# A helical minibinder against a Bacteroidota phage tail protein

The starting design was an 89-residue minibinder, modelled against a phage tail protein from Bacteroidota. All structures and binding outcomes were computed rather than measured.

Target: MDPFLGQIVLFGGNFAPRGWALCEGQLLPISQYSALFSILGTIYGGDGRTTFALPDLRGRAAISSGRGPGLSDRRLGSRSGQETHTLTIPEMPSHNHSAQGTVKVSSADSTKTAATADSSIATPGAQVGRGFTATMGFNDATPDISLNAPSNSVTVNNNGGNLAHNNMQPYLTTNYIIALQGVFPSRN

Starting binder: GDEERLAEYREMWEENADDPSGRASAFAGYANAARSGDADSIGDDPAAFASSVTDEELDAMVDAVAEEQGLTNRDSLREFWEDQLDVMS

Computed backbone of the complex, before any changes:
């Protein structure tokens, strides 16, 4: 059975049969292919004066043109999408990170009158003779007054690498071919 | 659709009065541009062009293209181009 001029089919070989071309976006001269040009126009490219282009389906999924129910309009010959995607902050679900801080003190006797780097808060008191005399400095009440804001520092480090990820579904390639010769299709 | 493209195709049509293949190229370009419809028809009138195409010219174009371009049913091409003329009218 002769193909329709401009018919696109899948073909398992890595060549175009006689009367067909691979769909690789190549330009054709209008003077030699005016019947095919009547069907395709410049939908897929070309200058429309001496050349027009075939579809380029290399690495692309084919879909029907038009506006399906609940879908955007897709004009014939349009192309869209991307092979990789890097998430942006607005594309992430809203979330947070838990952070937990613990303040510890030393139960040992105090030995310093002034804080120095890496000192611990310890049992308050004074050296009296050869002994240590503890002073009251703690209770069991619920804390109700905040320390100065710089007294507490919590750092939550970045997570994630901002790398692009693959956006291609699992695929197996064959070739699309388009008929350059055959039966001119009836519109009706 | 460019504003001057219809006039360019009509010039090609006129320049190829004795060449049915060249006229077919010009006709296909004109019809495709007119059907796209995105640009205003500045300086050209598709209905007037469509009315000027005779049956003899159409037959000559169909015959030339069918022979040269490997078509197996020229009646379908003729019907397609007739429909194009009707759309432009």
């Amino acid at each position: 059975m002769d193909p329709f001029l401009g018919q696109i089919v899948l073909f398992g070989g890595n060549f175009a049969p006689r009367g067909w071309a691979l769909c690789e976006g190549q330009l054709l001269p209008i003077s030699q292919y005016s019947a095919l040009f009547s069907i395709l126009g410049t939908i897929y490219g070309g200058d429309g004066r001496t050349t027009f282009a075939l579809p380029d389906l290399r690495g692309r999924a084919a879909i029907s043109s038009g506006r399906g129910p609940g879908l955007s309009d897709r004009r014939l010959g349009s192309r869209s999408g991307q092979e990789t995607h890097t998430l942006t902050i607005p594309e992430m679900p809203s979330h947070n990170h838990s952070a937990q801080g613990t303040v510890k003190v030393s139960s040992a006797d105090s030995t310093k009158t002034a804080a120095t780097a890496d000192s611990s808060i310890a049992t308050p008191g004074a050296q009296v003779g050869r002994g240590f005399t503890a002073t009251m400095g703690f209770n069991d009440a619920t804390p109700d007054i905040s320390l100065n804001a710089p007294s507490n520092s919590v750092t939550v480090n970045n997570n994630g690498g901002n790398l692009a990820h693959n956006n291609m579904q699992p695929y197996l390639t064959t070739n699309y071919i388009i008929a350059l010769q055959g039966v001119f299709p009836s519109r009706n | 659709g460019d504003e001057e493209r219809l006039a360019e195709y009509r010039e090609m049509w006129e320049e190829n009065a004795d060449d049915p293949s060249g006229r077919a190229s010009a006709f296909a370009g004109y019809a495709n541009a007119a059907r796209s419809g995105d640009a205003d028809s500045i300086g050209d009138d598709p209905a007037a062009f469509a009315s000027s195409v005779t049956d003899e010219e159409l037959d000559a174009m169909v015959d030339a293209v069918a022979e040269e371009q490997g078509l197996t049913n020229r009646d379908s091409l003729r019907e397609f181009w007739e429909d194009q003329l009707d759309v432009m009218s």

The binder's helix 1 lay beside the target's Asp47–Arg49 loop, while helices 2 and 4 met the largely helical stretch from target Gln32 to Gly41. The following binder loop and helix 5 ran along target Gly182–Arg187. Below, residues belong to the binder unless assigned to the target.

## Helices 2 and 5

Round 1 changed arginine 35 to lysine, threonine 72 to valine and leucine 77 to arginine. Predicted binding was greatly reduced, and the variant could not be placed reliably. Arg35 had sat near target Arg187, Thr72 had hydrogen-bonded to target Asp2, and Leu77 had rested against target Phe184. Putting a charge into that nonpolar contact may have been costly.

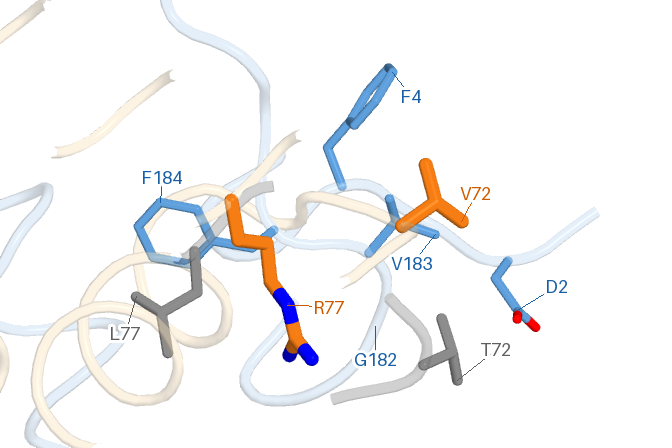
Threonine 72 to valine and leucine 77 to arginine, overlaid on the earlier pose near target Asp2 and Phe184, with old side chains gray, new ones orange and target residues blue. Here and below, any dashes link polar atoms that lie close in one sampled model; the description keeps to bonds found in a majority of the models.

Round 2, alanine 24 to valine with glycine 29 to leucine, scored far below the start. The original residues had only grazed target Ser34 and Phe37, respectively. No dependable pose emerged, perhaps because larger side chains lacked room.

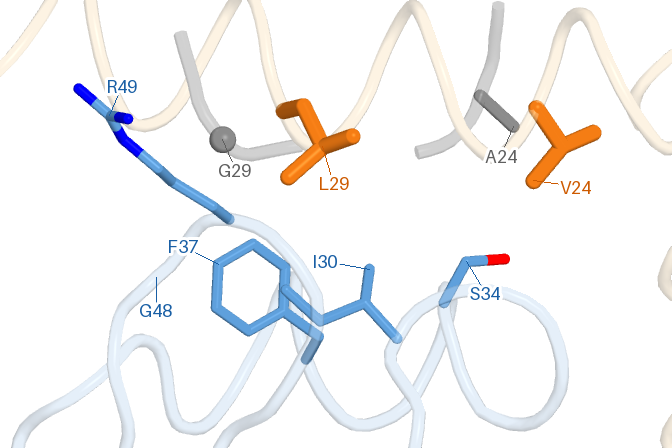
Alanine 24 to valine and glycine 29 to leucine, near target Ser34 and Phe37.

In round 3, asparagine 32 to serine, serine 76 to aspartate and leucine 77 to glutamate were predicted to impair binding severely, leaving the pose uncertain. Asn32 had hydrogen-bonded to the backbone of target Phe37, while Ser76 and Leu77 had contacted target Phe184. Two carboxylates probably suited that aromatic surface poorly.

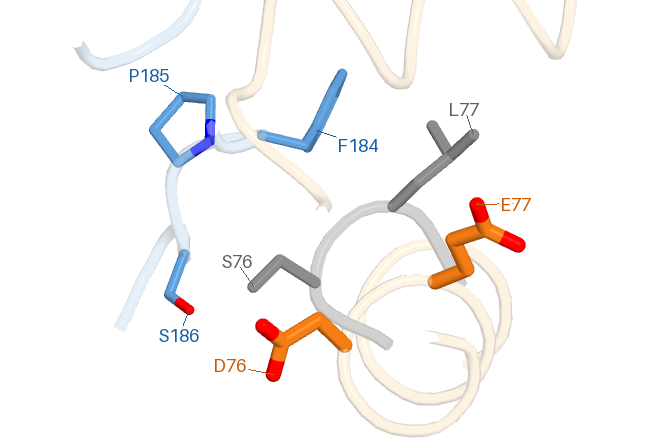
Serine 76 to aspartate and leucine 77 to glutamate, overlaid on the earlier pose near target Phe184.

## Helix 1 and the target's helical stretch

Round 4 changed arginine 5 to isoleucine, asparagine 32 to leucine and glycine 43 to tyrosine. Predicted binding improved, making this the current lead. Arg5 had hydrogen-bonded to the backbone of target Asp47 but sat near the positive target Arg49. Ile5 instead packed against that arginine, plausibly relieving repulsion. Leu32 traded a hydrogen bond for packing against target Phe37, and position 43 still made no consistent contact.

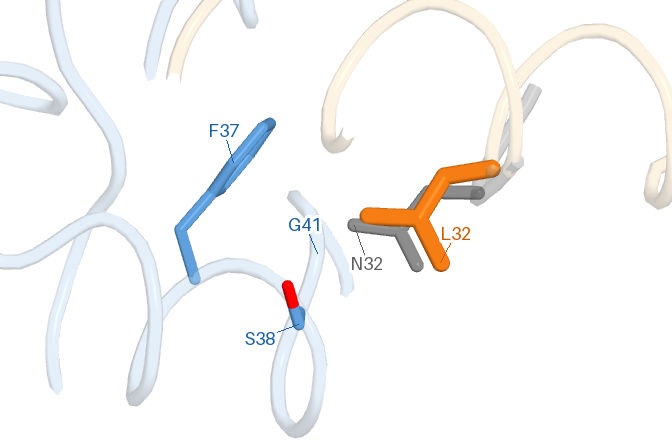
Asparagine 32 to leucine, near target Phe37, Ser38 and Gly41.

Round 5, leucine 32 to asparagine with glutamine 69 to glutamate, underperformed the current lead in silico. Asn32 regained its hydrogen bond but gave up packing against target Phe37 and Ser38. Glu69 kept the bonds to target Ser34 and Ala35 but lost one to the backbone of target Gln32, presumably because glutamate lacks glutamine's amide donor.

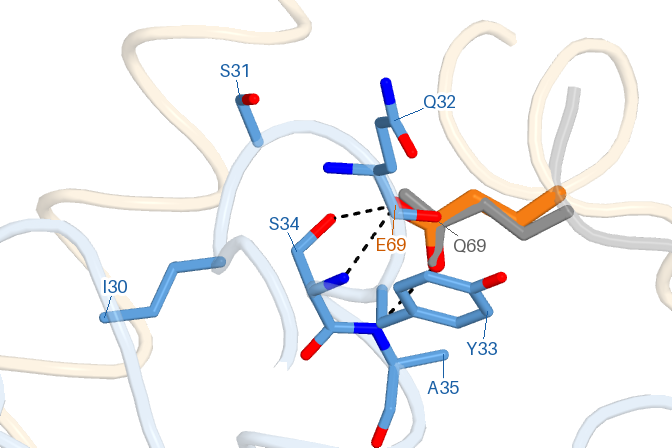
Glutamine 69 to glutamate, beside target Gln32 through Ala35.

Round 6, tyrosine 9 to histidine with leucine 32 to asparagine, outperformed the current lead in silico and was carried forward. His9 kept the hydrogen bond to the backbone of target Gly48 and shifted its packing to target Arg49. Asn32 contacted target Phe37, and Arg35 no longer sat near target Arg187. The smaller ring may have fitted the target loop better, though its effect was not isolated.

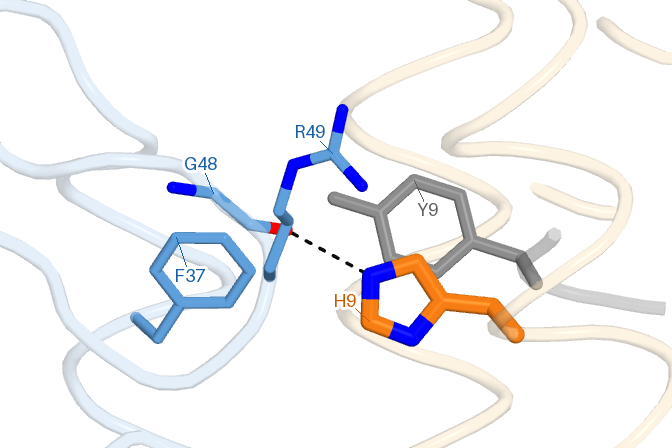
Tyrosine 9 to histidine, near target Gly48 and Arg49.

## The target's Phe184 patch and Arg49 loop

Round 7 changed valine 65 to tyrosine, phenylalanine 80 to glutamine and tryptophan 81 to tyrosine. Predicted binding was much weaker, with no trustworthy placement. Val65 had made only light contact, but Phe80 had packed against target Ser38, Phe184 and Arg187, and Trp81 had hydrogen-bonded to that serine. Replacing both aromatics may have disrupted this cluster.

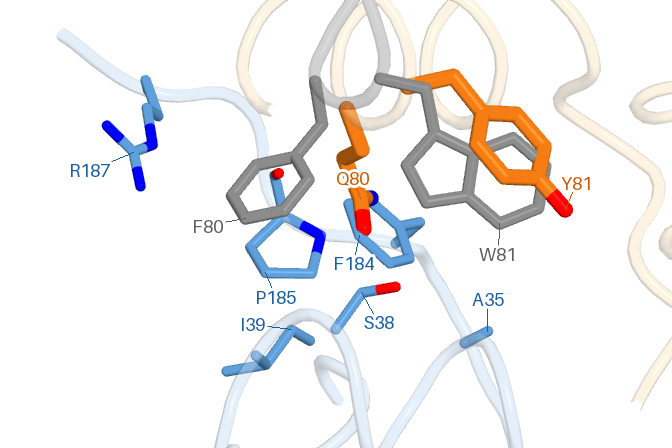
Phenylalanine 80 to glutamine and tryptophan 81 to tyrosine, overlaid on the earlier pose near target Ser38, Phe184 and Arg187.

In round 8, glutamate 8 to aspartate and leucine 71 to lysine sharply reduced predicted binding. Asp8 preserved the salt bridge to target Arg49. Leu71 had nestled among target Leu5, Ala35 and Phe184, whereas Lys71 only brushed target Gly182 and Val183. The backbone bonds from Gly70 and Thr72 to target Gly182 also disappeared, suggesting that a charge at this hydrophobic site displaced the loop.

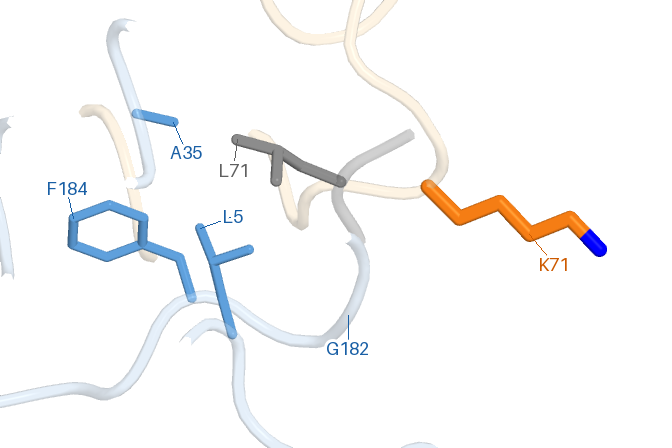
Leucine 71 to lysine, near target Leu5, Ala35 and Phe184.

Round 9 paired histidine 9 to tyrosine with alanine 24 to serine and scored far below the current lead. Tyr9 still bonded to target Gly48, and Ser24 gained a hydrogen bond to target Ser34. However, positions 5 and 9 stopped packing against target Arg49, Asn32 left target Phe37, and Arg35 again approached target Arg187. Those shifts apparently outweighed the new bond.

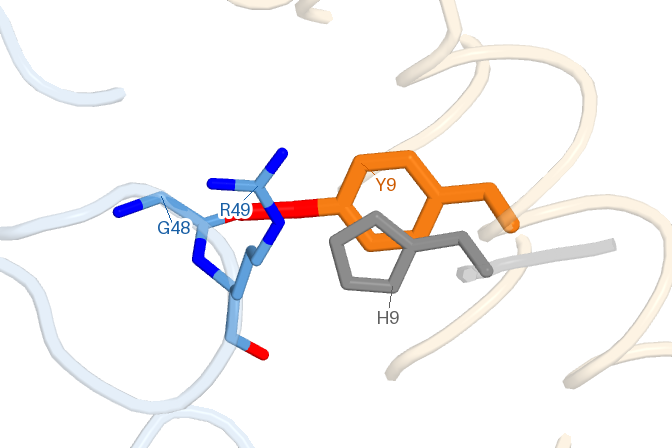
Histidine 9 to tyrosine, near target Gly48 and Arg49.

With leucine 77 to proline and phenylalanine 80 to aspartate in round 10, predicted binding was much weaker. Both positions still touched target Phe184, and Asp80 formed a salt bridge with target Arg187. Yet Arg35 drew near that same positive charge, and both position 80 and Trp81 lost their contacts with target Ser38. Proline may also have strained helix 5.

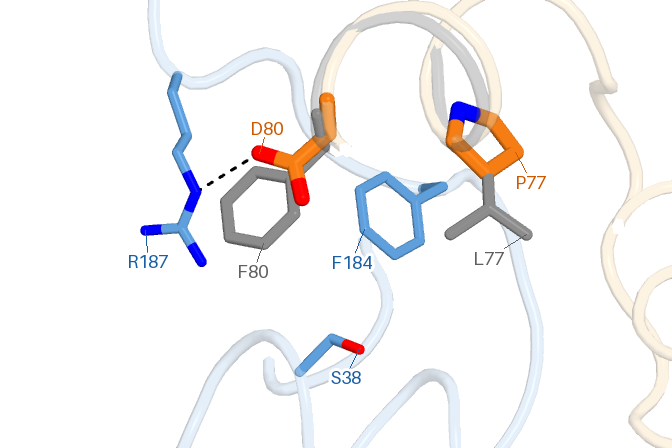
Leucine 77 to proline and phenylalanine 80 to aspartate, near target Ser38, Phe184 and Arg187.

Round 11 changed leucine 71 to phenylalanine, serine 76 to threonine and leucine 77 to lysine. It underperformed heavily in silico and yielded no reliable pose. All three original residues had contacted target Phe184, with Ser76 also bonding to target Ser186. Extra bulk or charge could have spoiled that fit.

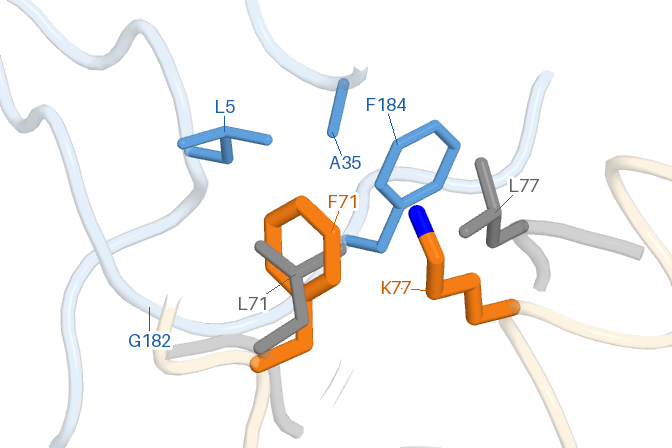
Leucine 71 to phenylalanine and leucine 77 to lysine, near target Leu5 and Phe184.

Round 12 changed glutamate 4 to asparagine and leucine 71 to valine. Predicted binding was stronger, and both replacements entered the current lead. Glu4 had grazed target Arg49, while Asn4 made no lasting contact. Val71 retained target Leu5 and Phe184 as partners but released target Ala35, against which Val65 now packed. The shorter side chain may have let its neighbours settle closer.

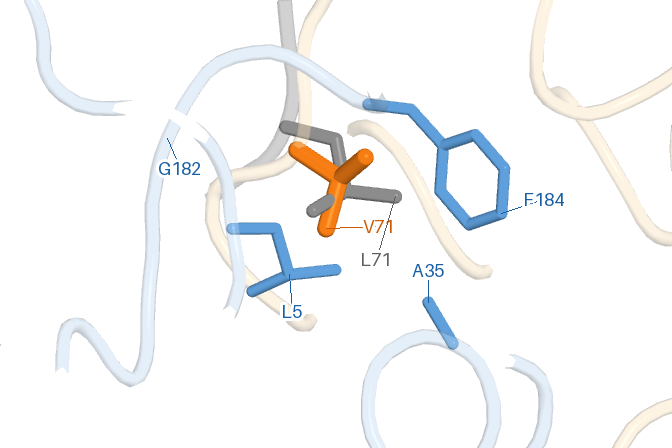
Leucine 71 to valine, near target Leu5, Ala35 and Phe184.

## Polar contacts around the hydrophobic patch

In round 13, aspartate 2 to serine, asparagine 32 to aspartate and phenylalanine 80 to valine reduced predicted binding. Ser2 lost the salt bridge Asp2 had made with target Arg49, while Asp32 maintained contact with target Phe37. Val80 reached target Phe184 and Arg187 but no longer target Ser38. Either loss could have mattered.

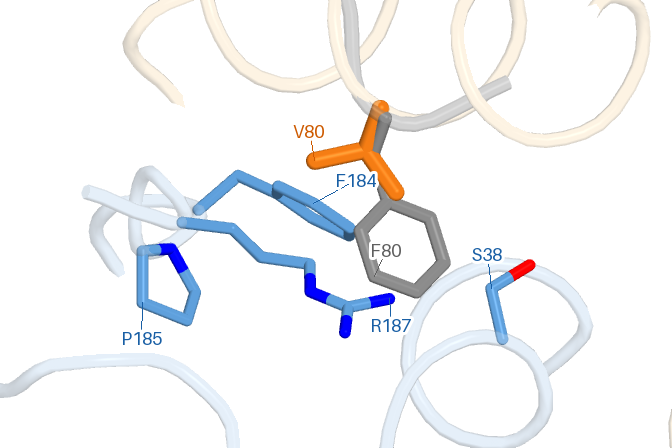
Phenylalanine 80 to valine, near target Ser38, Phe184 and Arg187.

Round 14, arginine 35 to tyrosine with glutamine 69 to arginine, scored far below the current lead. Neither residue at position 35 consistently touched the target. Arg69 held on to target Gln32 but lost the hydrogen bonds to target Ser34 and Ala35, possibly because arginine is longer and its side chain cannot accept them. Val65 also left target Ala35, and Ser76 lost its bond to target Ser186.

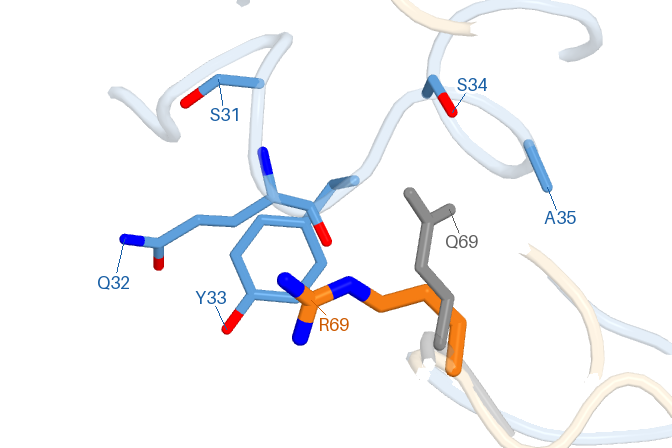
Glutamine 69 to arginine, beside target Gln32 through Ala35.

Round 15 combined glutamate 8 to glutamine, histidine 9 to glutamate and leucine 77 to lysine. Predicted binding fell steeply, and the binder's placement was unresolved. Glu8 and His9 had engaged target Arg49 through a salt bridge and packing, respectively. Disturbing those contacts, or replacing the leucine beside target Phe184 with a charged residue, could explain the result.

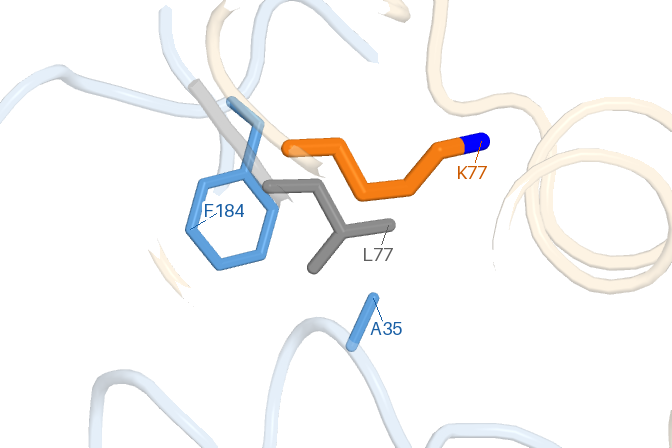
Leucine 77 to lysine, near target Ala35 and Phe184.

In round 16, glutamate 8 to leucine and alanine 24 to isoleucine were predicted to impair binding greatly, with no convincing pose. Leucine could not reproduce the salt bridge to target Arg49, and isoleucine may have crowded target Ser34, which Ala24 had just skimmed.

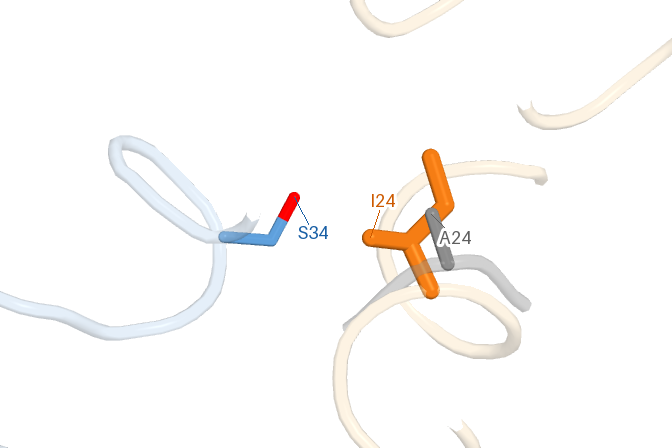
Alanine 24 to isoleucine, beside target Ser34.

Round 17 changed glutamine 69 to glutamate, valine 71 to leucine and threonine 72 to glutamate, and scored below the current lead. Glu69 again lost the bond to target Gln32. Leu71 exchanged target Phe184 for target Ala35, which Val65 released. Glu72 kept the backbone bonds to target Gly182 and Phe184 but brought negative charge near target Asp2. A new bond from Asn73 to the backbone of target Phe184 apparently did not compensate.

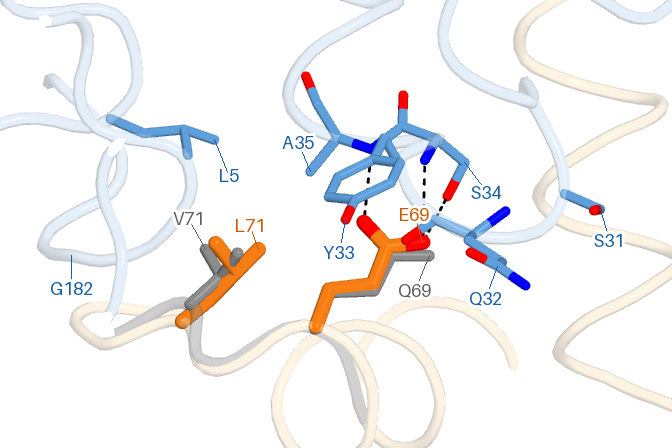
Glutamine 69 to glutamate and valine 71 to leucine, near target Leu5, Gln32 and Ala35.

## The whole interface

The round 12 design was best overall and scored far above the start. It carried glutamate 4 to asparagine, arginine 5 to isoleucine, tyrosine 9 to histidine, glycine 43 to tyrosine and leucine 71 to valine.

Final binder: GDENILAEHREMWEENADDPSGRASAFAGYANAARSGDADSIYDDPAAFASSVTDEELDAMVDAVAEEQGVTNRDSLREFWEDQLDVMS

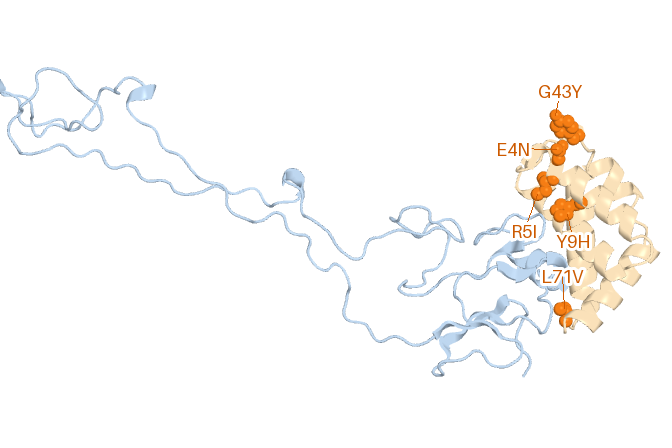
The final complex, with the target pale blue, the binder pale orange and side chains that differ from the start as orange spheres.

Replacements always came in groups, so individual preferences remain inferences. Around target Phe184, the predictions favored hydrophobic side chains: compact Val71, Leu77 and aromatic Phe80, with Trp81 bonding to target Ser38. They also favored keeping the backbone bonds of Gly70 and Thr72, a small hydroxyl side chain at 76, and Gln69 as both donor and acceptor along target Gln32–Ala35. Near target Arg49, they favored acidic Asp2 and Glu8 alongside packing from Ile5 and His9.

The predictions argued against charge at binder positions 69, 71 and 77, larger residues at 24 and 29, loss of the ring at 80, and like charges facing target Asp2 or Arg49.